# A nanobody against a lactococcin 972 family bacteriocin

The target was a lactococcin 972 family bacteriocin from Corynebacterium mastitidis.

Target sequence: MPTRRKIHRAFIASALSCALVTGGTASALAARVYVDGGTWDYGTNSTHVWSNYHHPSVRHATSAHGKFTAQSGCKGANQWANASAPQRPGVADQSYYRFC

Starting nanobody, numbered sequentially along the chain: QVQLVESGGGLVQAGGSLRLSCAASGSISNIIISGWYRQAPGKERELVAAITFLGLTFYADSVKGRFTISRDNAKNTVYLQMNSLKPEDTAVYYCNFQILYSTGGARMIERYWGKGTPVTVSS

Modelled complex:
């Protein structure tokens, strides 16, 4: 019986999989998404918005738009690109990645 | 711009039920996660329930077995069925949508919040 199919039911149902992560008493909405061959960790809490992306073979960059736009700059393959900014109360915020 | 409209809140006796609705305005097809948060006076906002575009659900331990999240993809609407309500469920309930945009070889998640709908459970 192949055991690999049973390990990651929540992860491998599609090419795009999501996990919700909550922190202790502070409410944080975070997700890890496997997309475009890489891993995208993004989220927000009461103070910050962030966007982190890793790709094993393609150069990439992230940004997080809260009070201002934080940018990682272009990172090489197999490196994390990380961006974080203070969030704006009561308005939409954004998490972003691209290839470069 | 996306606007979220919540409805279904109100006053109910303990043991009763309410159904919350949250509809997104506009033409939207890429809602990745929808959910409900609540905030009681003097407390921090907490995640109550969430549902992904794949139908995977999450519930806070305090509401498991009593609350059910669901969505209508055709209407871009998320629902929270709240049964066996307790006074500790009293809070303002906020919906949240995470929408995926793809533009110029990039991907962005934008998070939208409703204005909140109050729920009061009397003993």
């Amino acid at each position: 019986m192949p055991t690999r199919r049973k390990i990651h039911r929540a992860f491998i149902a599609s090419a795009l999989s999501c996990a919700l992560v909550t922190g202790g008493t502070a409410s944080a909405l975070a997700a890890r998404v496997y997309v475009d061959g890489g891993t995208w960790d993004y989220g927000t809490n009461s103070t910050h918005v962030w966007s982190n992306y890793h790709h094993p073979s393609v150069r990439h960059a992230t940004s997080a738009h809260g009070k201002f736009t934080a940018q990682s700059g272009c990172k090489g393959a197999n490196q994390w690109a990380n961006a974080s900014a203070p969030q704006r109360p009561g308005v939409a915020d954004q998490s972003y990645y691209r290839f470069c | 711009q996306v606007q979220l409209v919540e409805s279904g809140g109100g006053l109910v006796q303990a043991g009763g039920s309410l159904r919350l609705s949250c509809a997104a305005s506009g033409s939207i097809s890429n809602i990745i996660i929808s959910g409900w948060y609540r905030q009681a006076p003097g407390k921090e906002r907490e995640l109550v329930a969430a549902i992904t575009f794949l139908g995977l659900t999450f519930y806070a331990d305090s509401v498991k077995g009593r609350f059910t999240i669901s969505r209508d993809n055709a209407k871009n609407t998320v629902y929270l069925q709240m049964n066996s309500l307790k006074p500790e469920d009293t809070a303002v309930y906020y919906c949240n949508f995470q929408i995926l945009y793809s533009t110029g070889g990039a991907r962005m998640i934008e998070r939208y919040w409703g204005k909140g709908t109050p729920v009061t459970v009397s003993s």

All structures and binding outcomes described here were computed predictions, and none was measured experimentally.

## 1. E110K

Glu110, in the binder's CDR3, lay against the target's Ala92 and Gln94 and formed a hydrogen bond with the latter. E110K likely left complex formation unaffected, and the starting design remained the parent, the best design so far. Lysine kept the packing but lost the hydrogen bond, which suggested that neither that bond nor the negative charge was essential.

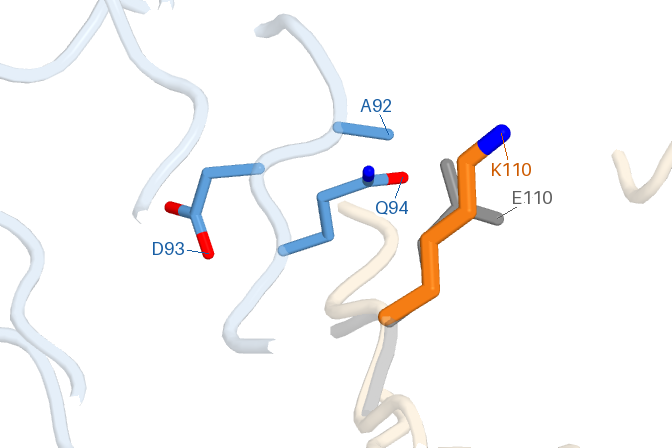
E110K is shown beside the target's Ala92, Asp93 and Gln94, with the old side chain gray, the new one orange and target residues blue. Only one of the repeated predictions is pictured each time, with dashes for its possible hydrogen bonds; the text follows the consensus of the predictions, so the two can differ.

## 2. R111N

Arg111 of CDR3 rested on the target's Thr44, donated a hydrogen bond to Ser95, and held Asp93 through both a salt bridge and backbone pairing. With R111N, binding was predicted to be poorer, and the candidate was set aside. Asparagine only grazed the site and kept none of these bonds, probably because a short, neutral amide could not supply arginine's reach and charge.

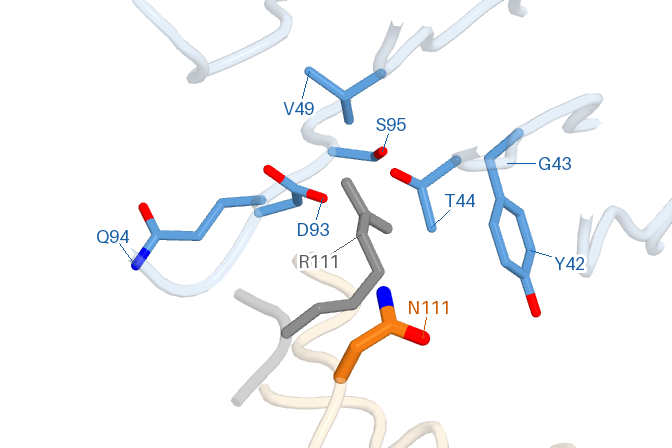
R111N is shown with the target's Thr44, Asp93 and Ser95.

## 3. R107I/R111E

This candidate replaced Arg111 together with a second CDR3 arginine. Arg107 contacted the target's Val35, Trp40 and Tyr97, formed a salt bridge with Asp36, and bonded to Tyr97 through backbone and side chain. The R107I/R111E variant was predicted to engage the target far less strongly than the parent and was dropped. No reliable binding arrangement emerged. Removing both salt bridges and bringing a carboxylate toward the target's Asp93 were plausible causes.

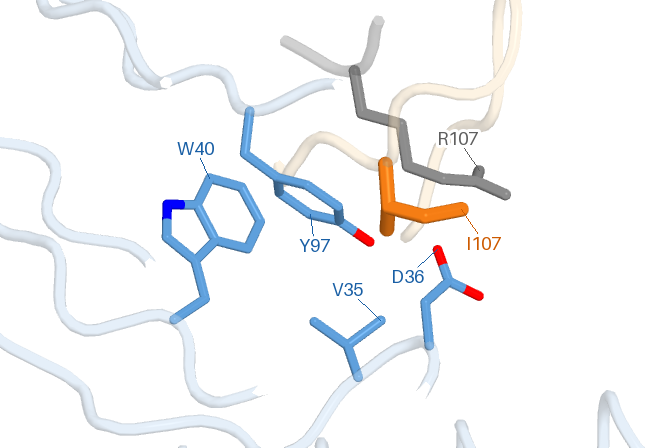
R107I is shown with the target's Val35, Asp36, Trp40 and Tyr97.

## 4. I33V/I109L

Ile33 of CDR1 touched the target's helical Leu20. Ile109 of CDR3 sat against the target's Trp40 and Tyr42 and paired its backbone with Ser95. As a result of I33V/I109L, predicted affinity was lost, and the parent stood. Val33 had no stable partner. Leu109 kept the old contacts, but the binder's Arg107 parted from Trp40. The altered branching may have disturbed packing around that ring, although neither replacement was tested alone.

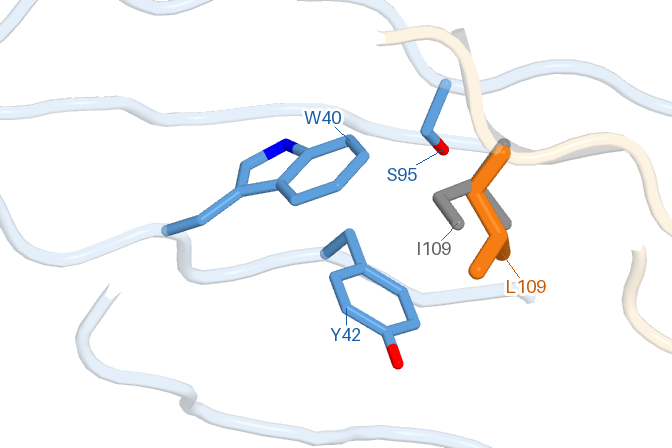
I109L is shown with the target's Trp40, Tyr42 and Ser95.

## 5. E110W/R111S

The binder's Glu110 and Arg111 together covered the target's Ala92 to Ser95 stretch. The computed effect of E110W/R111S on binding was unfavorable, and the pair was not kept. The binder shifted, and Trp110 packed where glutamate had, without the hydrogen bond. Ser111 retained only the backbone bond to the target's Asp93, suggesting that strand pairing could not make up for the arginine side chain.

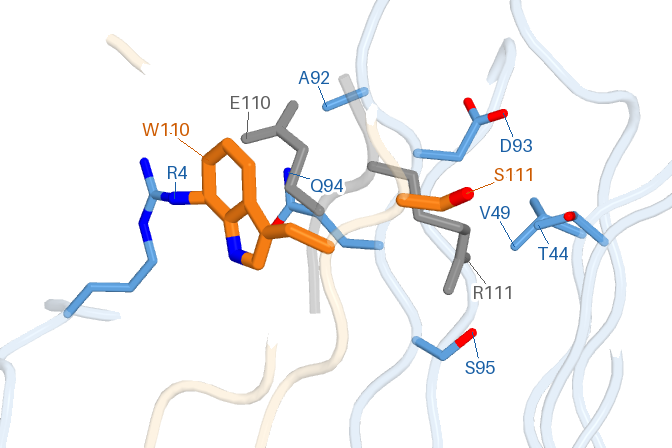
E110W/R111S is shown with target residues including Thr44, Ala92, Asp93, Gln94 and Ser95.

## 6. I32V/I33V

The CDR1 residues Ile32 and Ile33 touched the target's Leu16 and Leu20, respectively. I32V/I33V likely made little difference to complex formation, so the parent stayed. The binder settled differently, with both valines merely brushing Leu16. These helix contacts appeared dispensable, which pointed tentatively to I109L as the liability in candidate 4.

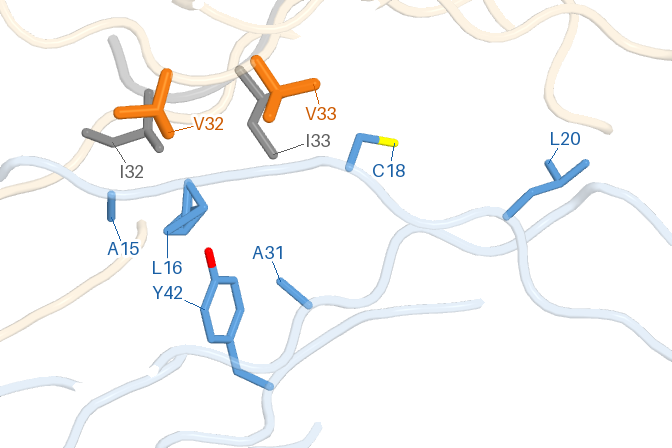
I32V/I33V is shown with target residues including Leu16, Cys18 and Leu20.

## 7. A106W

Ala106 of CDR3 lay against the target's Tyr96 and Arg98. With A106W, binding was likely to be better, and the candidate became the parent. Tryptophan kept both contacts and reached the target's Pro2 and Thr3. Elsewhere, the binder's Leu100 met Ile12, and its Glu110 formed a salt bridge with Arg4. The broad indole probably covered aromatic and arginine surfaces that a methyl group had left exposed.

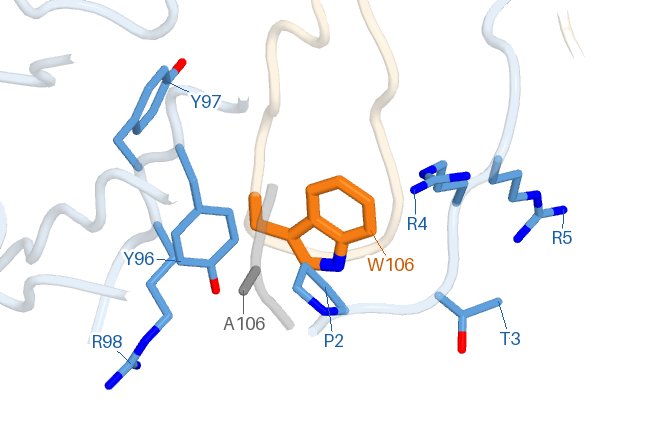
A106W is shown with target residues including Pro2, Thr3, Tyr96 and Arg98.

## 8. W106Y

The binder's Trp106 now spanned the target's Pro2, Thr3, Tyr96 and Arg98. The W106Y variant was predicted to engage the target less strongly than the parent, so tryptophan stayed. Tyrosine held only Arg98, and a backbone bond from the binder's Gly105 to the target's Phe99 disappeared. The site seemed to reward the larger ring system more than aromatic character alone.

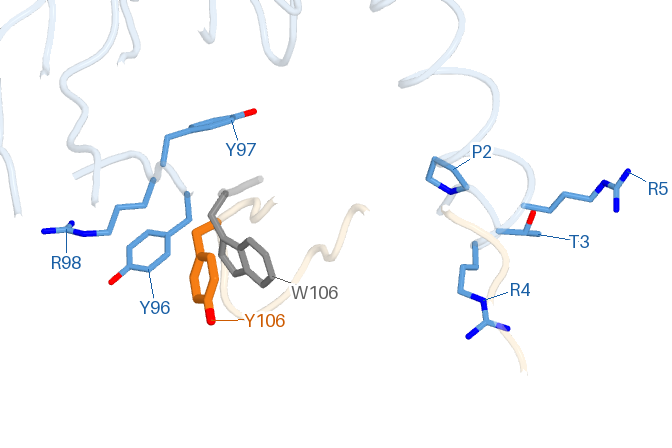
W106Y is shown with target residues including Pro2, Thr3, Tyr96 and Arg98.

## 9. I32A/M108E

In this parent, Ile32 of CDR1 touched the target's Ile12, and Met108 of CDR3 lay across Gln94 and Tyr96. Through I32A/M108E, much predicted affinity was lost, and the candidate was discarded. Ala32 only skimmed the target's Leu16, while Glu108 kept Tyr96 and formed a salt bridge with Arg4. The binder moved, and its Arg107 left Val35 and Trp40. The new salt bridge apparently did not repay the lost packing, though the blame could not be divided.

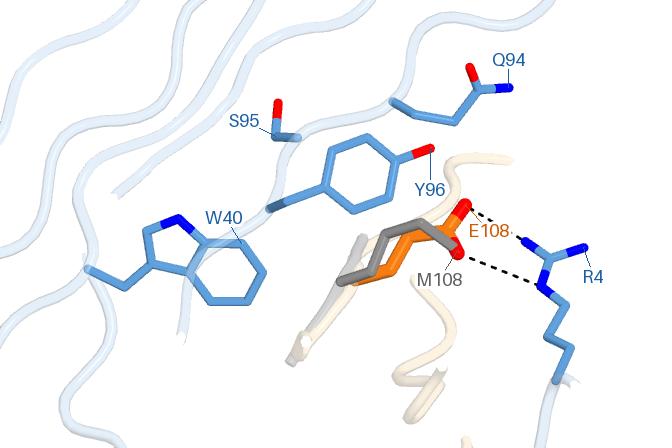
M108E is shown with target residues including Arg4, Gln94 and Tyr96.

## 10. F53G

Phe53 of CDR2 rested on the target's helical Ile12 and Leu16. The predicted effect of F53G on binding was roughly neutral, and phenylalanine was retained. Glycine made no lasting contact, but the binder repositioned: its Gln98 bonded to the target's Tyr42, and its Trp106 met Thr62 and Ser63. These gains may have offset the missing ring.

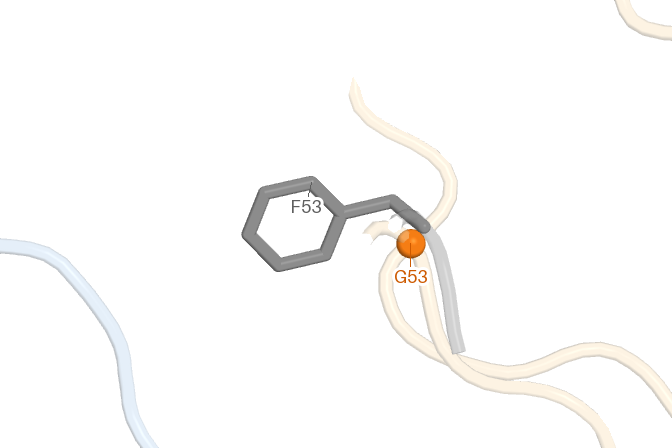
F53G is shown with the old binder laid onto the new pose and no target residue near enough to draw.

## 11. M108R/E110D

The binder's Met108 contacted the target's Gln94 and Tyr96, while Glu110 packed and bonded with Gln94 and formed a salt bridge with Arg4. M108R/E110D likely favored complex formation, and the candidate became the parent. Arg108 kept methionine's partners, and Asp110 kept only the Gln94 hydrogen bond. The binder shifted, gaining contacts with the target's Cys18, Tyr42 and Thr62 but losing backbone bonds to Asp93 and Phe99. A guanidinium group can stack on tyrosine, but the contacts did not clearly explain the gain or single out either replacement.

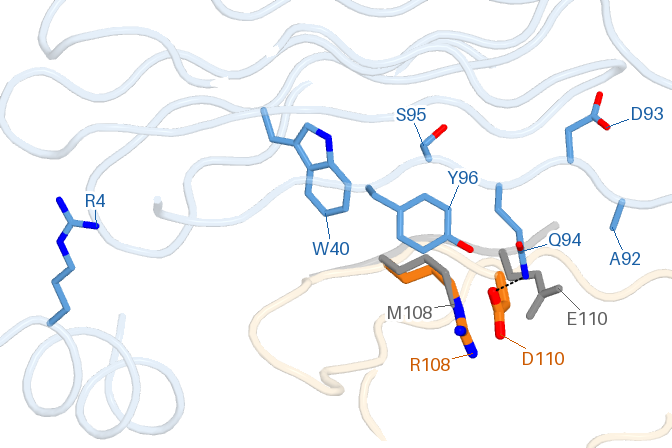
M108R/E110D is shown with target residues including Arg4, Gln94 and Tyr96.

## 12. F53L/R108I

The binder's Phe53 now touched the target's Leu16 and Cys18, and its Arg108 lay on Gln94 and Tyr96. With F53L/R108I, binding was expected to be far poorer, and both replacements were dropped. Leu53 lost steady contact, whereas Ile108 kept arginine's partners. Because Phe53 had been expendable in an earlier parent, suspicion fell on the short, branched isoleucine, although the contacts alone did not account for the loss.

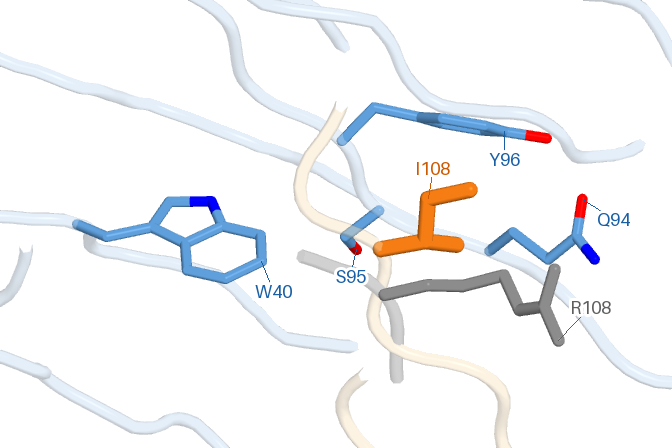
R108I is shown with the target's Trp40, Gln94, Ser95 and Tyr96.

## 13. G105D/R107L

Gly105 of CDR3 made only glancing contact with the target's Tyr97 and Arg98. The binder's Arg107 held Asp36 by a salt bridge and Tyr97 by packing and backbone pairing. The G105D/R107L variant was predicted to engage the target much less strongly than the parent and was not kept. In a shifted complex, Asp105 paired with the target's Arg4, and Leu107 added Ile7, Ile12 and Trp40 while keeping Tyr97. The extra nonpolar contact probably could not replace arginine's bond to Asp36, though Asp105 may also have contributed.

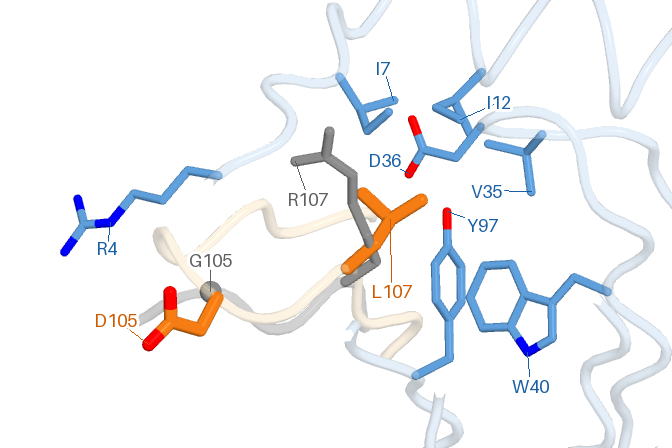
G105D/R107L is shown with target residues including Arg4, Asp36, Trp40 and Tyr97.

## 14. L100E/G105N

Leu100 of CDR3 touched the target's Trp40, and the binder's Gly105 lay loosely beside Tyr97 and Arg98. As a result of L100E/G105N, predicted affinity was gained, and the candidate became the parent. Glu100 only brushed the target's His8, but Asn105 bonded to the Phe99 backbone through both main chain and side chain. As the binder resettled, its Arg107 regained Val35 and its Arg111 recovered backbone pairing with Asp93. Securing both ends of the paired strand was a plausible cause, but neither replacement was isolated.

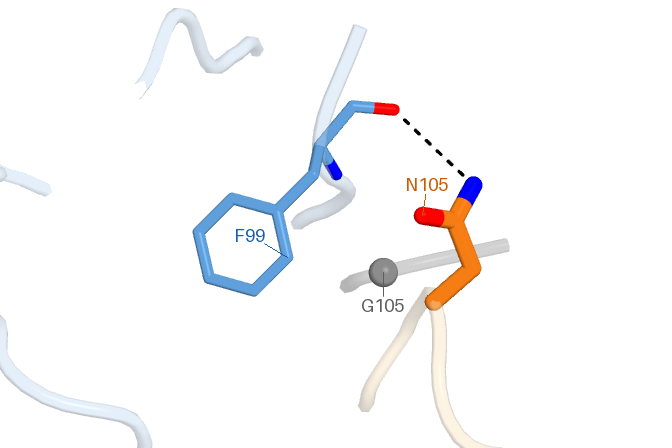
G105N is shown beside the target's Phe99, with the old binder laid onto the new pose.

## 15. R111H

The binder's Arg111 again had its full set of contacts with the target's Thr44, Asp93 and Ser95. The computed effect of R111H on binding was strongly unfavorable, and arginine stayed. Histidine preserved the hydrogen bonds and touched Tyr42, Gly43, Thr44 and Gln94, but made no salt bridge. The binder moved, and its framework Trp113 left the target's Gly90 and Val91. A shorter, largely neutral ring seemed a poor partner for Asp93.

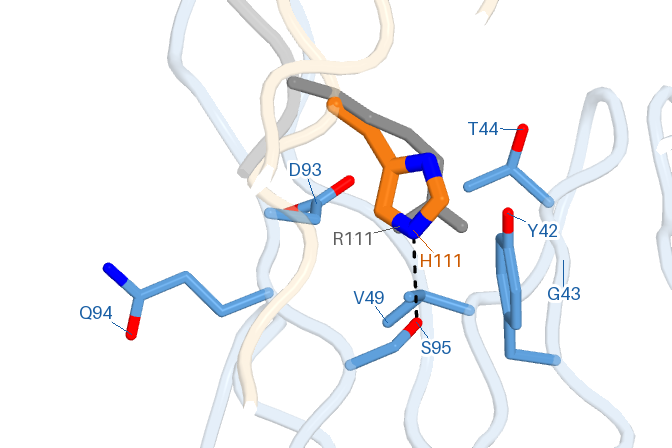
R111H is shown with target residues including Tyr42, Thr44, Asp93 and Ser95.

## 16. T52D/R111H

Thr52 of CDR2, which touched the target's Leu16, was replaced along with Arg111, the partner of the target's Asp93. T52D/R111H likely disfavored complex formation by a wide margin, and the parent stood. Asp52 scarcely reached Leu16, and His111 again lacked the salt bridge in a displaced complex. Since R111H alone had caused a large predicted loss, little could be concluded about aspartate.

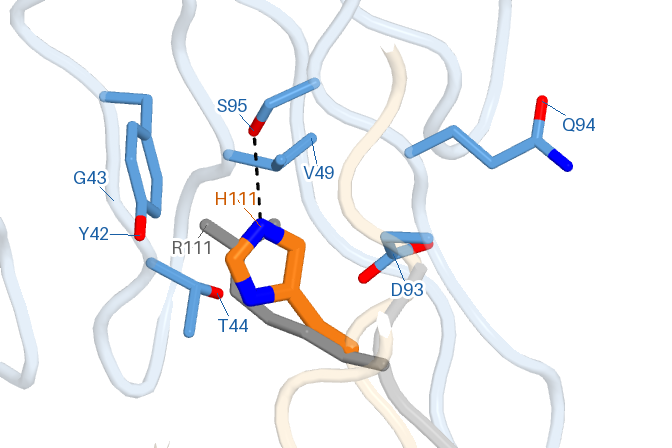
R111H is shown with target residues including Gly43, Thr44, Asp93 and Ser95.

## 17. R107K

The binder's Arg107 contacted the target's Val35, Trp40 and Tyr97, with a salt bridge to Asp36 and hydrogen bonds to Tyr97. With R107K, binding was likely to be far poorer, and the replacement was rejected. Lysine kept the salt bridge, the aromatic packing and its backbone bond, but lost Val35 and the side-chain bond to Tyr97. The binder shifted, breaking backbone bonds to the target's Asp93 and Phe99. Charge alone appeared insufficient without the flat guanidinium group and its additional donors.

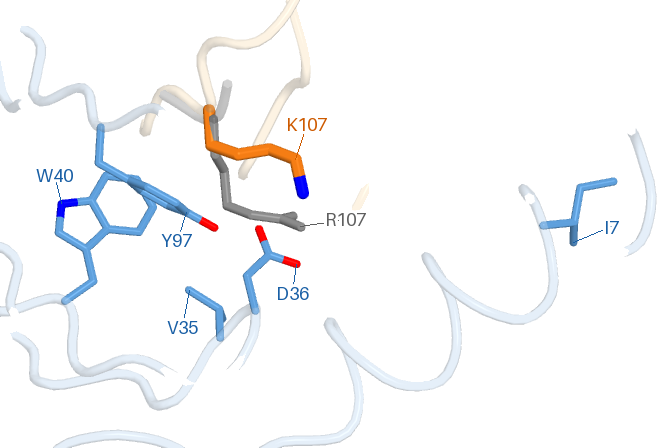
R107K is shown with target residues including Val35, Asp36, Trp40 and Tyr97.

## The resulting design

Candidate 14 was the best overall. It carried L100E/G105N/A106W/M108R/E110D, had a confidently modelled interface, and was predicted to bind far better than the starting nanobody.

Final sequence: QVQLVESGGGLVQAGGSLRLSCAASGSISNIIISGWYRQAPGKERELVAAITFLGLTFYADSVKGRFTISRDNAKNTVYLQMNSLKPEDTAVYYCNFQIEYSTGNWRRIDRYWGKGTPVTVSS

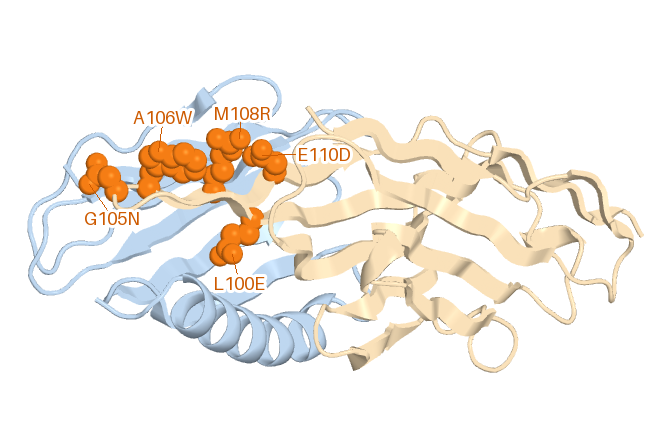
The final complex is shown with the target pale blue, the binder pale orange and side chains differing from the start as orange spheres.

## What the target wants from a binder

The predictions favored a CDR3 running along the target's Asp93 to Phe99 strand, with backbone bonds from binder positions 105, 107, 109 and 111. Two arginines anchored it: Arg107 at the target's Asp36 and Tyr97, and Arg111 at Asp93 and Ser95. Every candidate that replaced either fared worse, even with lysine at 107 or histidine at 111.

Between the anchors, the binder's Ile109 was best left against the target's Trp40 and Tyr42. On the strand's other face, the predictions favored tryptophan at 106 over alanine or tyrosine, covering the target's Tyr96 and Arg98. Paired replacements suggested a long arginine or methionine at 108, rather than glutamate or isoleucine, and an asparagine at 105 to bond with the target's Phe99 backbone. Binder position 110 was more permissive, and CDR1 and CDR2 contacts with the target's helices appeared secondary.

The predictions argued against trading either arginine for added packing. They also gave no support to acidic replacements that paired with the target's Arg4, since both candidates that introduced one fared far worse, albeit alongside other changes.